Biochemist: Which surface of the hydrogenase maturation factor HypA does this 80-residue minibinder cover?

The target sequence is MHEASIVTELLRIASDECSKNGYTKIDSIKVIVGRATGVMTDALLFAFNVLKEDTLAKEANLIIEEIPVRGVCKDCGKEFESNENYLIFECPSCGSFSVNIISGKELNITEMEVSQ

The starting binder is NISPNGKPLLLPHTSLRGLVFPVLDYTEEVQKKLAKGEITPKEGLRMVLEFWMEVVKDDEDRRAALRRIYKEEKKKLFGQ

Backbone model:
Amino acid sequence: MHEASIVTELLRIASDECSKNGYTKIDSIKVIVGRATGVMTDALLFAFNVLKEDTLAKEANLIIEEIPVRGVCKDCGKEFESNENYLIFECPSCGSFSVNIISGKELNITEMEVSQ
Amino acid sequence: NISPNGKPLLLPHTSLRGLVFPVLDYTEEVQKKLAKGEITPKEGLRMVLEFWMEVVKDDEDRRAALRRIYKEEKKKLFGQ
Repeated sequence: MHEASIVTELLRIASDECSKNGYTKIDSIKVIVGRATGVMTDALLFAFNVLKEDTLAKEANLIIEEIPVRGVCKDCGKEFESNENYLIFECPSCGSFSVNIISGKELNITEMEVSQ
Repeated sequence: NISPNGKPLLLPHTSLRGLVFPVLDYTEEVQKKLAKGEITPKEGLRMVLEFWMEVVKDDEDRRAALRRIYKEEKKKLFGQ
């Protein structure tokens, strides 16, 4: 499963970083997820809560920040933003499909909280 | 609770995008075809949906979520 693979790698990285810094418990993990990645945030959270049970993150919260899609229309020049889940993108001002997506492709771990 | 006194660790260069690169690449190619008029919006929407359905073919919950997204986009784009 796509989201489960993301969580598996997320937990591996977070656990390594936690241990590397001399800590034994992960209290939270923050991720940014761009809406253009197709990652389903409810599926990501579900997979996290299942897979964390045998890790240093057993009691951790996953904090998801969703990044909206931002684009620039090549036909009319206007910037636009979409907070909806889209499979294809259309300029809301002129209806063109000739758009450049400048934001919304993020998938990153940005920070975590750790303790002893 | 030790959590309020927990230590933040910043991870400014930790990307997981490699795990979604095939999806990002394919959807960008479909978008380019839409821009050139090589396919219709209905064709483009179906192409992206079918790609995702193959990617998650063994995950019924994910497939159900994709069906819901497809229905919402179809309604918004075509009034159906």

Structural biologist: It covers the target's C-terminal strand, the N-terminal helix and several loops. The binder's first strand and the loop after it pair backbone to backbone with target residues from L107 to V114, while its helices meet the target around G38 and M40, from N85 to E90, and at F97. All the structures and binding changes we discuss are computed predictions rather than experimental observations.

Biochemist: The opening round is H13F. What does the histidine do?

Structural biologist: It sits in a binder loop, with no lasting contact to the target. The swap scores about level with the starting design, which remains our baseline. Phenylalanine only grazes target N108, so the ring probably finds little to bury against.

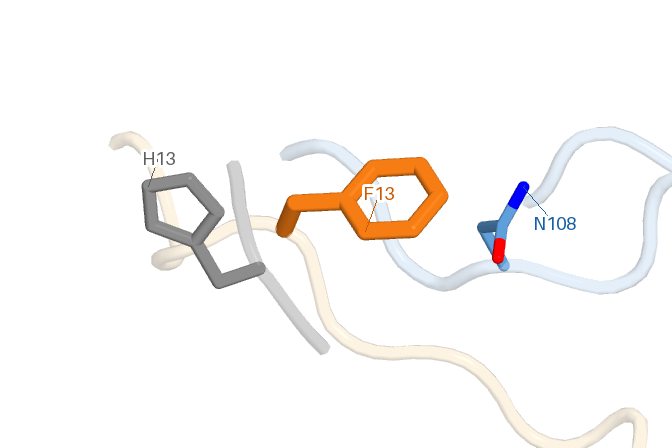
H13F beside target N108, with the old side chain gray, the new one orange and target residues blue. Throughout, dashed lines are the polar contacts of just the one model drawn; the text counts only contacts that most of the models share.

Biochemist: What about T14Y, next door?

Structural biologist: Binder T14 rests against target I13 and I109, and its backbone hydrogen-bonds to N108 and I109. Predicted binding is essentially unchanged. Tyrosine keeps the packing and the I109 bond and adds a hydrogen bond to target E17, while binder H13 takes over the N108 bond and touches target T110. These additions bring no evident benefit.

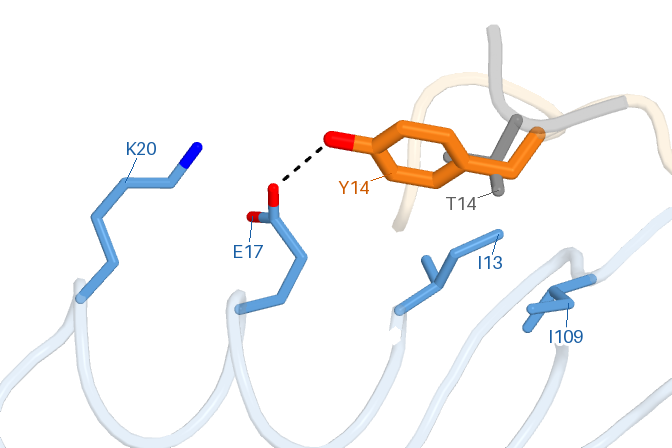
T14Y with target I13, E17, K20 and I109.

Biochemist: And L19Y, in the binder's first helix?

Structural biologist: The leucine lies against I6 and E9 of the target helix. There is no clear predicted gain or loss. Tyrosine retains both neighbors and reaches target S5, suggesting room for a ring but no need for one.

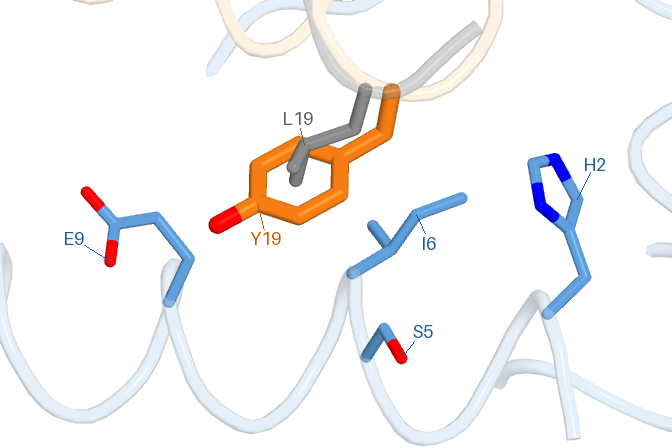
L19Y with target H2, S5, I6 and E9.

Biochemist: How does K7M fare in the binder's strand?

Structural biologist: K7 leans on target Y23 and pairs with the backbone of V114. The swap scores much like the baseline. Methionine preserves both interactions, so the lysine's charge seems dispensable.

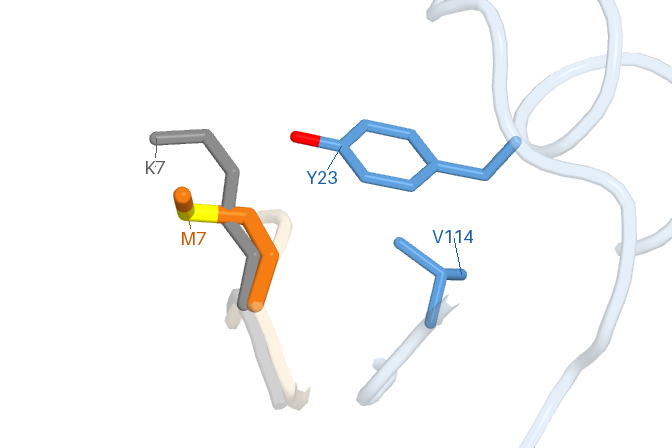
K7M with target Y23 and V114.

Biochemist: What happens with I69F, in the third helix?

Structural biologist: Binder I69 nestles against target N85 and L87. The swap is predicted to impair binding. Phenylalanine meets the same residues, but target L87 loses its contact with binder L45 and its hydrogen bond with binder E73, and binder R62 stops packing against target E3. The larger ring may nudge the target loop out of place.

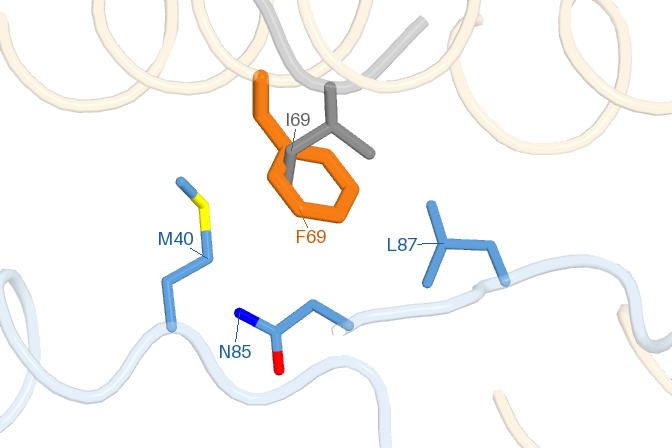
I69F with target M40, N85 and L87.

Biochemist: Back in the binder's loop, what does T14S do?

Structural biologist: The threonine has its packing against target I13 and I109 and its backbone bonds to N108 and I109. The predicted effect is negligible. Serine keeps only the I109 interactions. Since threonine, tyrosine and serine all share those, backbone pairing probably matters more here than side-chain size.

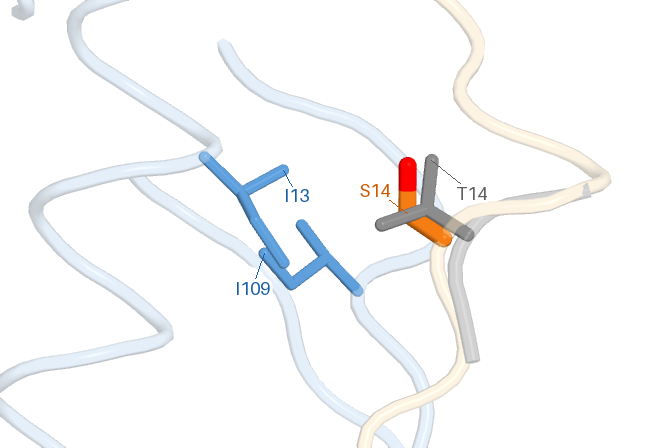
T14S with target I13 and I109.

Biochemist: And E73F?

Structural biologist: Binder E73, in the third helix, touches target Y86 and L87 and hydrogen-bonds to the backbone of L87 and I88. This round gives a predicted loss. Phenylalanine contacts only Y86, and binder L45 and L77 both let go of target I88. A ring without polar atoms cannot supply the bonds that apparently hold this loop close.

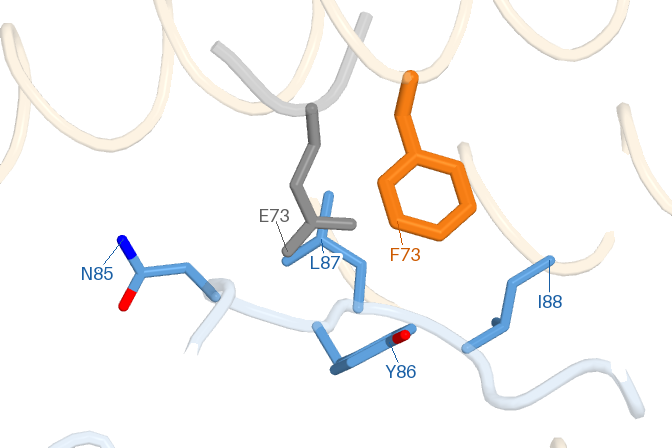
E73F with target N85, Y86, L87 and I88.

Biochemist: D59N removes a negative charge from a binder loop. What follows?

Structural biologist: D59 only brushes target M1. The swap is predicted to improve binding and joins the baseline. Asparagine is just as marginal against M1; elsewhere, binder V55 gains contact with target H2, while binder E73 loses its bond to target I88. Less negative charge near the target's acidic N-terminal helix might help, but the contacts offer no clear explanation.

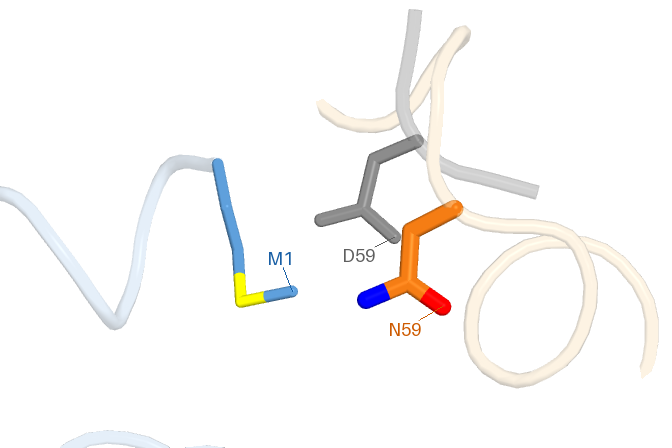
D59N with target M1.

Biochemist: On that background, what about V30F in the first helix?

Structural biologist: Binder V30 makes glancing contact with target I88. The variant scores far below the baseline. Phenylalanine finds no stable partner on the target, and binder W52 loses a contact with target H2. The bulk may disturb the binder's own helices, though the contacts don't account for so large an effect.

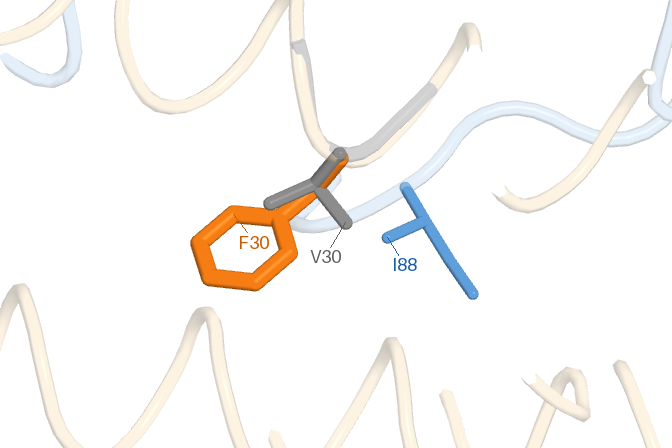
V30F with target I88.

Biochemist: E73D keeps the charge on a shorter side chain. How does it compare?

Structural biologist: In this baseline, the glutamate touches target Y86 and L87 and bonds to the L87 backbone. The variant is predicted to bind more weakly. Aspartate retains that bond and the Y86 contact but no longer packs against L87, and binder W52 and V55 part from target H2. The shorter reach probably fits the loop less well.

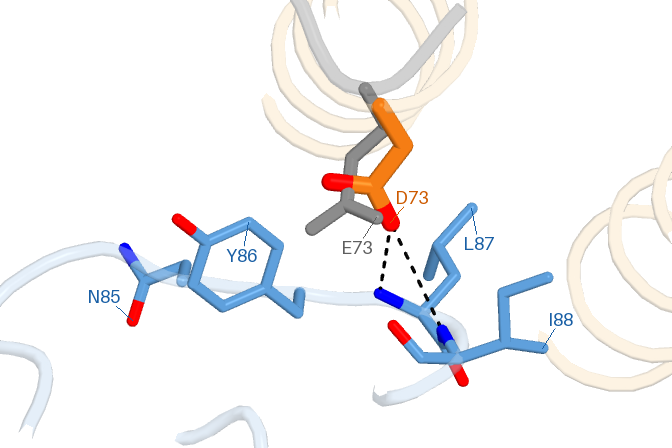
E73D with target N85, Y86, L87 and I88.

Biochemist: And E73Q, which keeps the length without the charge?

Structural biologist: We start from the same glutamate, against target Y86 and L87. There is a large predicted gain, and E73Q is carried forward with D59N. Glutamine touches Y86 and hydrogen-bonds to the backbone of both L87 and I88. Binder L49 also meets target L87, and binder K76 meets target Y86. An amide can both donate and accept hydrogen bonds and costs less to bury than a carboxylate, which likely suits this hydrophobic loop.

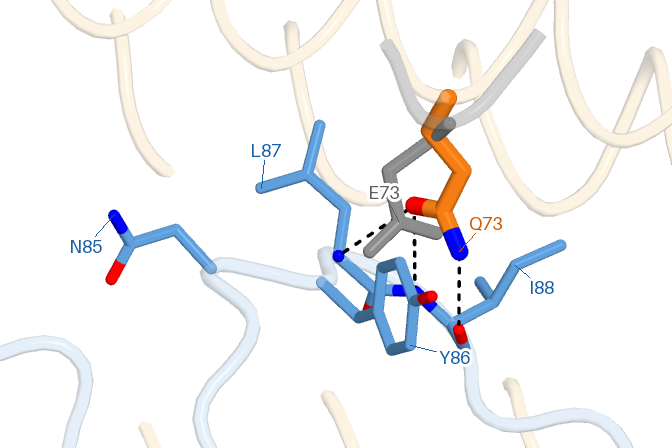
E73Q with target N85, Y86, L87 and I88.

Biochemist: What does R62Y do, earlier in that helix?

Structural biologist: Binder R62 forms a salt bridge with target E3, lies against E3, M40 and A43, and bonds to the G38 backbone. The swap is predicted to destabilize the complex. Tyrosine still reaches E3, M40 and G38, but the salt bridge and A43 contact disappear, along with some packing elsewhere. Losing the charge pair is a plausible cause.

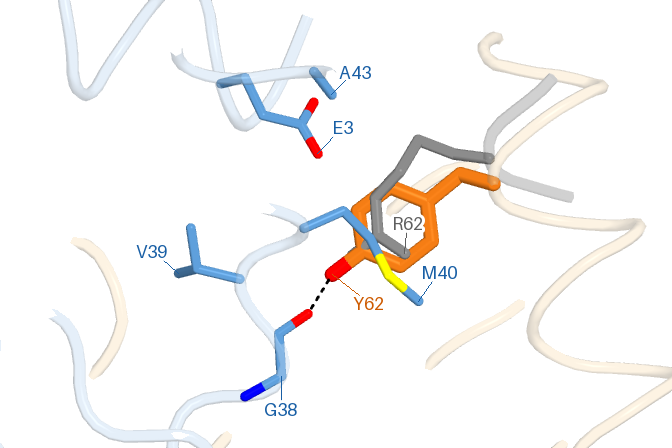
R62Y with target E3, G38, V39, M40 and A43.

Biochemist: And N1L, at the binder's N terminus?

Structural biologist: N1 has no persistent partner on the target. Predicted binding hardly moves, so the baseline stands. Leucine finds no partner either, and presumably has no surface to bury against.

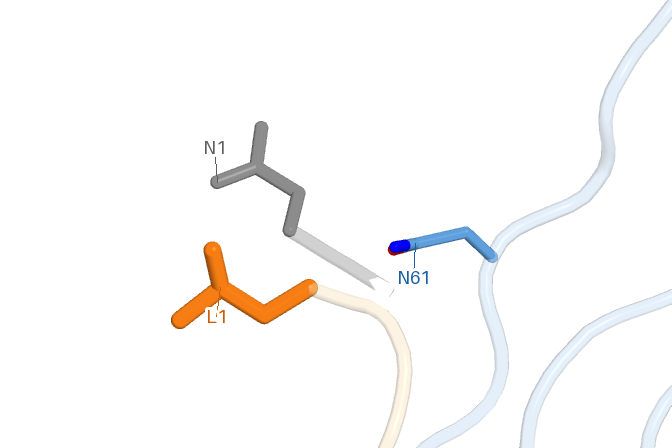
N1L with target N61.

Biochemist: How about Q73M?

Structural biologist: The binder's glutamine rests on target Y86 and bonds to the backbone of L87 and I88. The result is a large predicted loss. Methionine settles against N85 and I88 without those bonds. Nearby packing rearranges: binder W52, for instance, trades target H2 for T37 and Y86, and binder L49 leaves target L87. Similar size apparently cannot substitute for a polar tip.

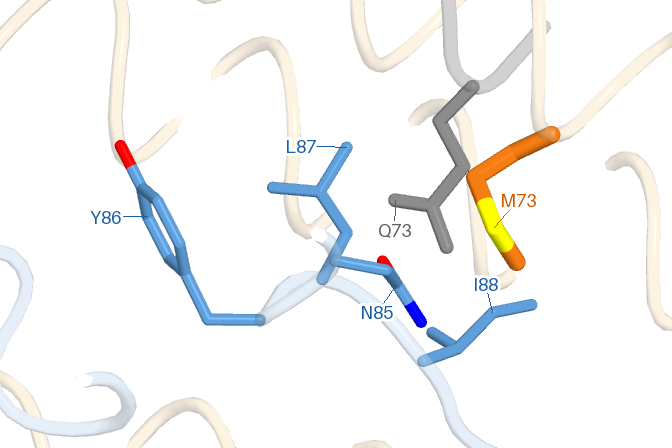
Q73M with target N85, Y86, L87 and I88.

Biochemist: What comes of L34V, in the first helix?

Structural biologist: Binder L34 contacts both I88 and F97 on the target. The variant is predicted to bind far more weakly. Valine reaches only F97, and packing is also lost between binder R62 and target E3 and between binder K76 and target Y86. A new salt bridge from binder E28 to target K105 doesn't compensate. Leucine's length seems necessary to span this hydrophobic patch.

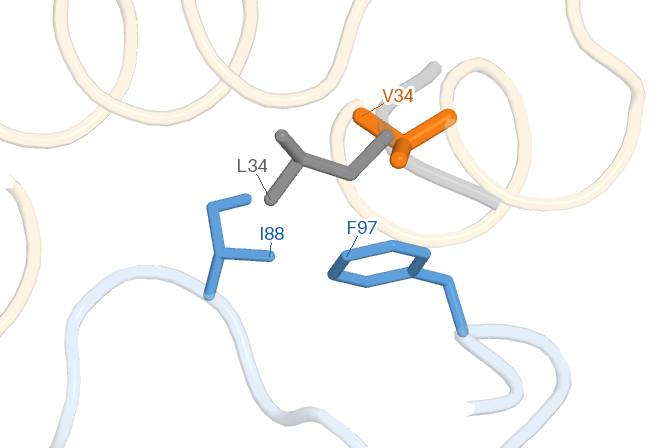
L34V with target I88 and F97.

Biochemist: And W52R, in the second helix?

Structural biologist: The tryptophan lies against target H2 and G38. This swap scores above the baseline and is kept. Arginine gives up H2, but hydrogen-bonds to the G38 backbone and packs against G38 and L87. Binder R62 relinquishes its own G38 bond, and binder L66 gains contact with target M40. A long, flexible chain ending in hydrogen-bond donors may bridge these target loops better than a rigid ring.

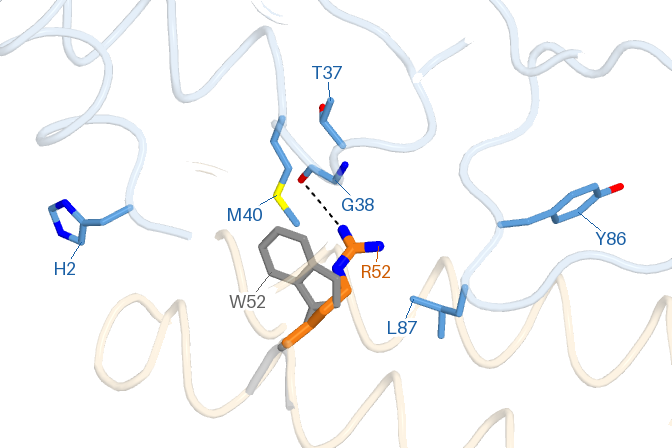
W52R with target H2, T37, G38, M40, Y86 and L87.

Biochemist: With that arginine present, what does Q73D do?

Structural biologist: Binder Q73 now touches target Y86 and I88 and still bonds to the backbone of L87 and I88. The swap is predicted to impair binding severely. Aspartate keeps the Y86 contact and L87 bond but loses I88 entirely. Binder Q31 and L77 pick up target I88 and F97, respectively, without making up the difference. The side chain is probably both too short and unfavorably charged.

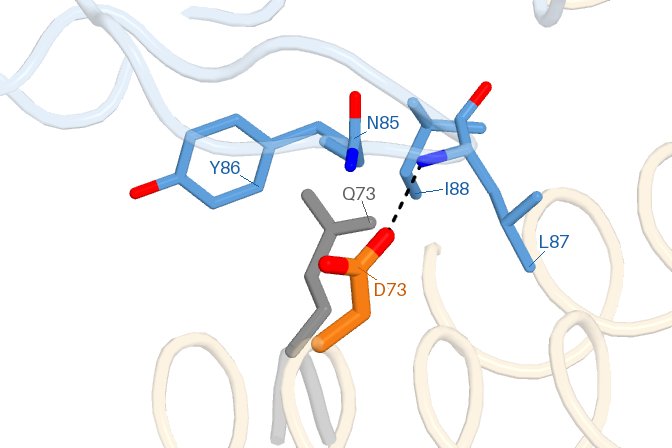
Q73D with target N85, Y86, L87 and I88.

Biochemist: Which design comes out best overall?

Structural biologist: The one carrying W52R+D59N+E73Q. It scores far above the starting design, and its interface is predicted with confidence.

Its sequence is NISPNGKPLLLPHTSLRGLVFPVLDYTEEVQKKLAKGEITPKEGLRMVLEFRMEVVKDNEDRRAALRRIYKEQKKKLFGQ

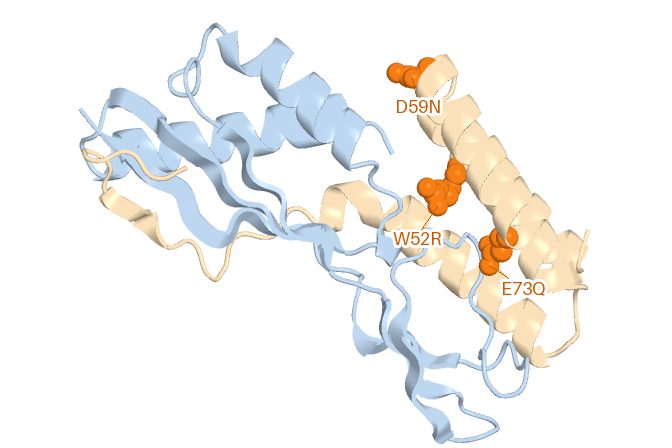
The whole final complex, with the target pale blue, the binder pale orange and the side chains of W52R+D59N+E73Q as orange spheres.

Biochemist: So what does this target want from a binder?

Structural biologist: The predictions favor a close fit to the target loop around L87 and I88. At binder position 73, that means a neutral amide long enough to bond with the loop's backbone: glutamine does best, while acidic and hydrophobic alternatives fall behind. Around it, they favor leucine at 34 to span target I88 and F97, isoleucine at 69 and valine at 30. Avoid shortening that leucine or putting phenylalanine at either of the other positions.

They also favor arginine at binder position 52 for the target's G38 backbone, arginine at 62 opposite target E3, and asparagine over aspartate at 59, for less certain reasons. Along the target's C-terminal strand, backbone pairing from binder positions 7, 9, 11, 14 and 16 persists in the best design, supported by leucine packing. The swaps tried at binder positions 1, 7, 13, 14 and 19 make little predicted difference, so side-chain choice looks freer there than where the binder's helices meet the target's loops.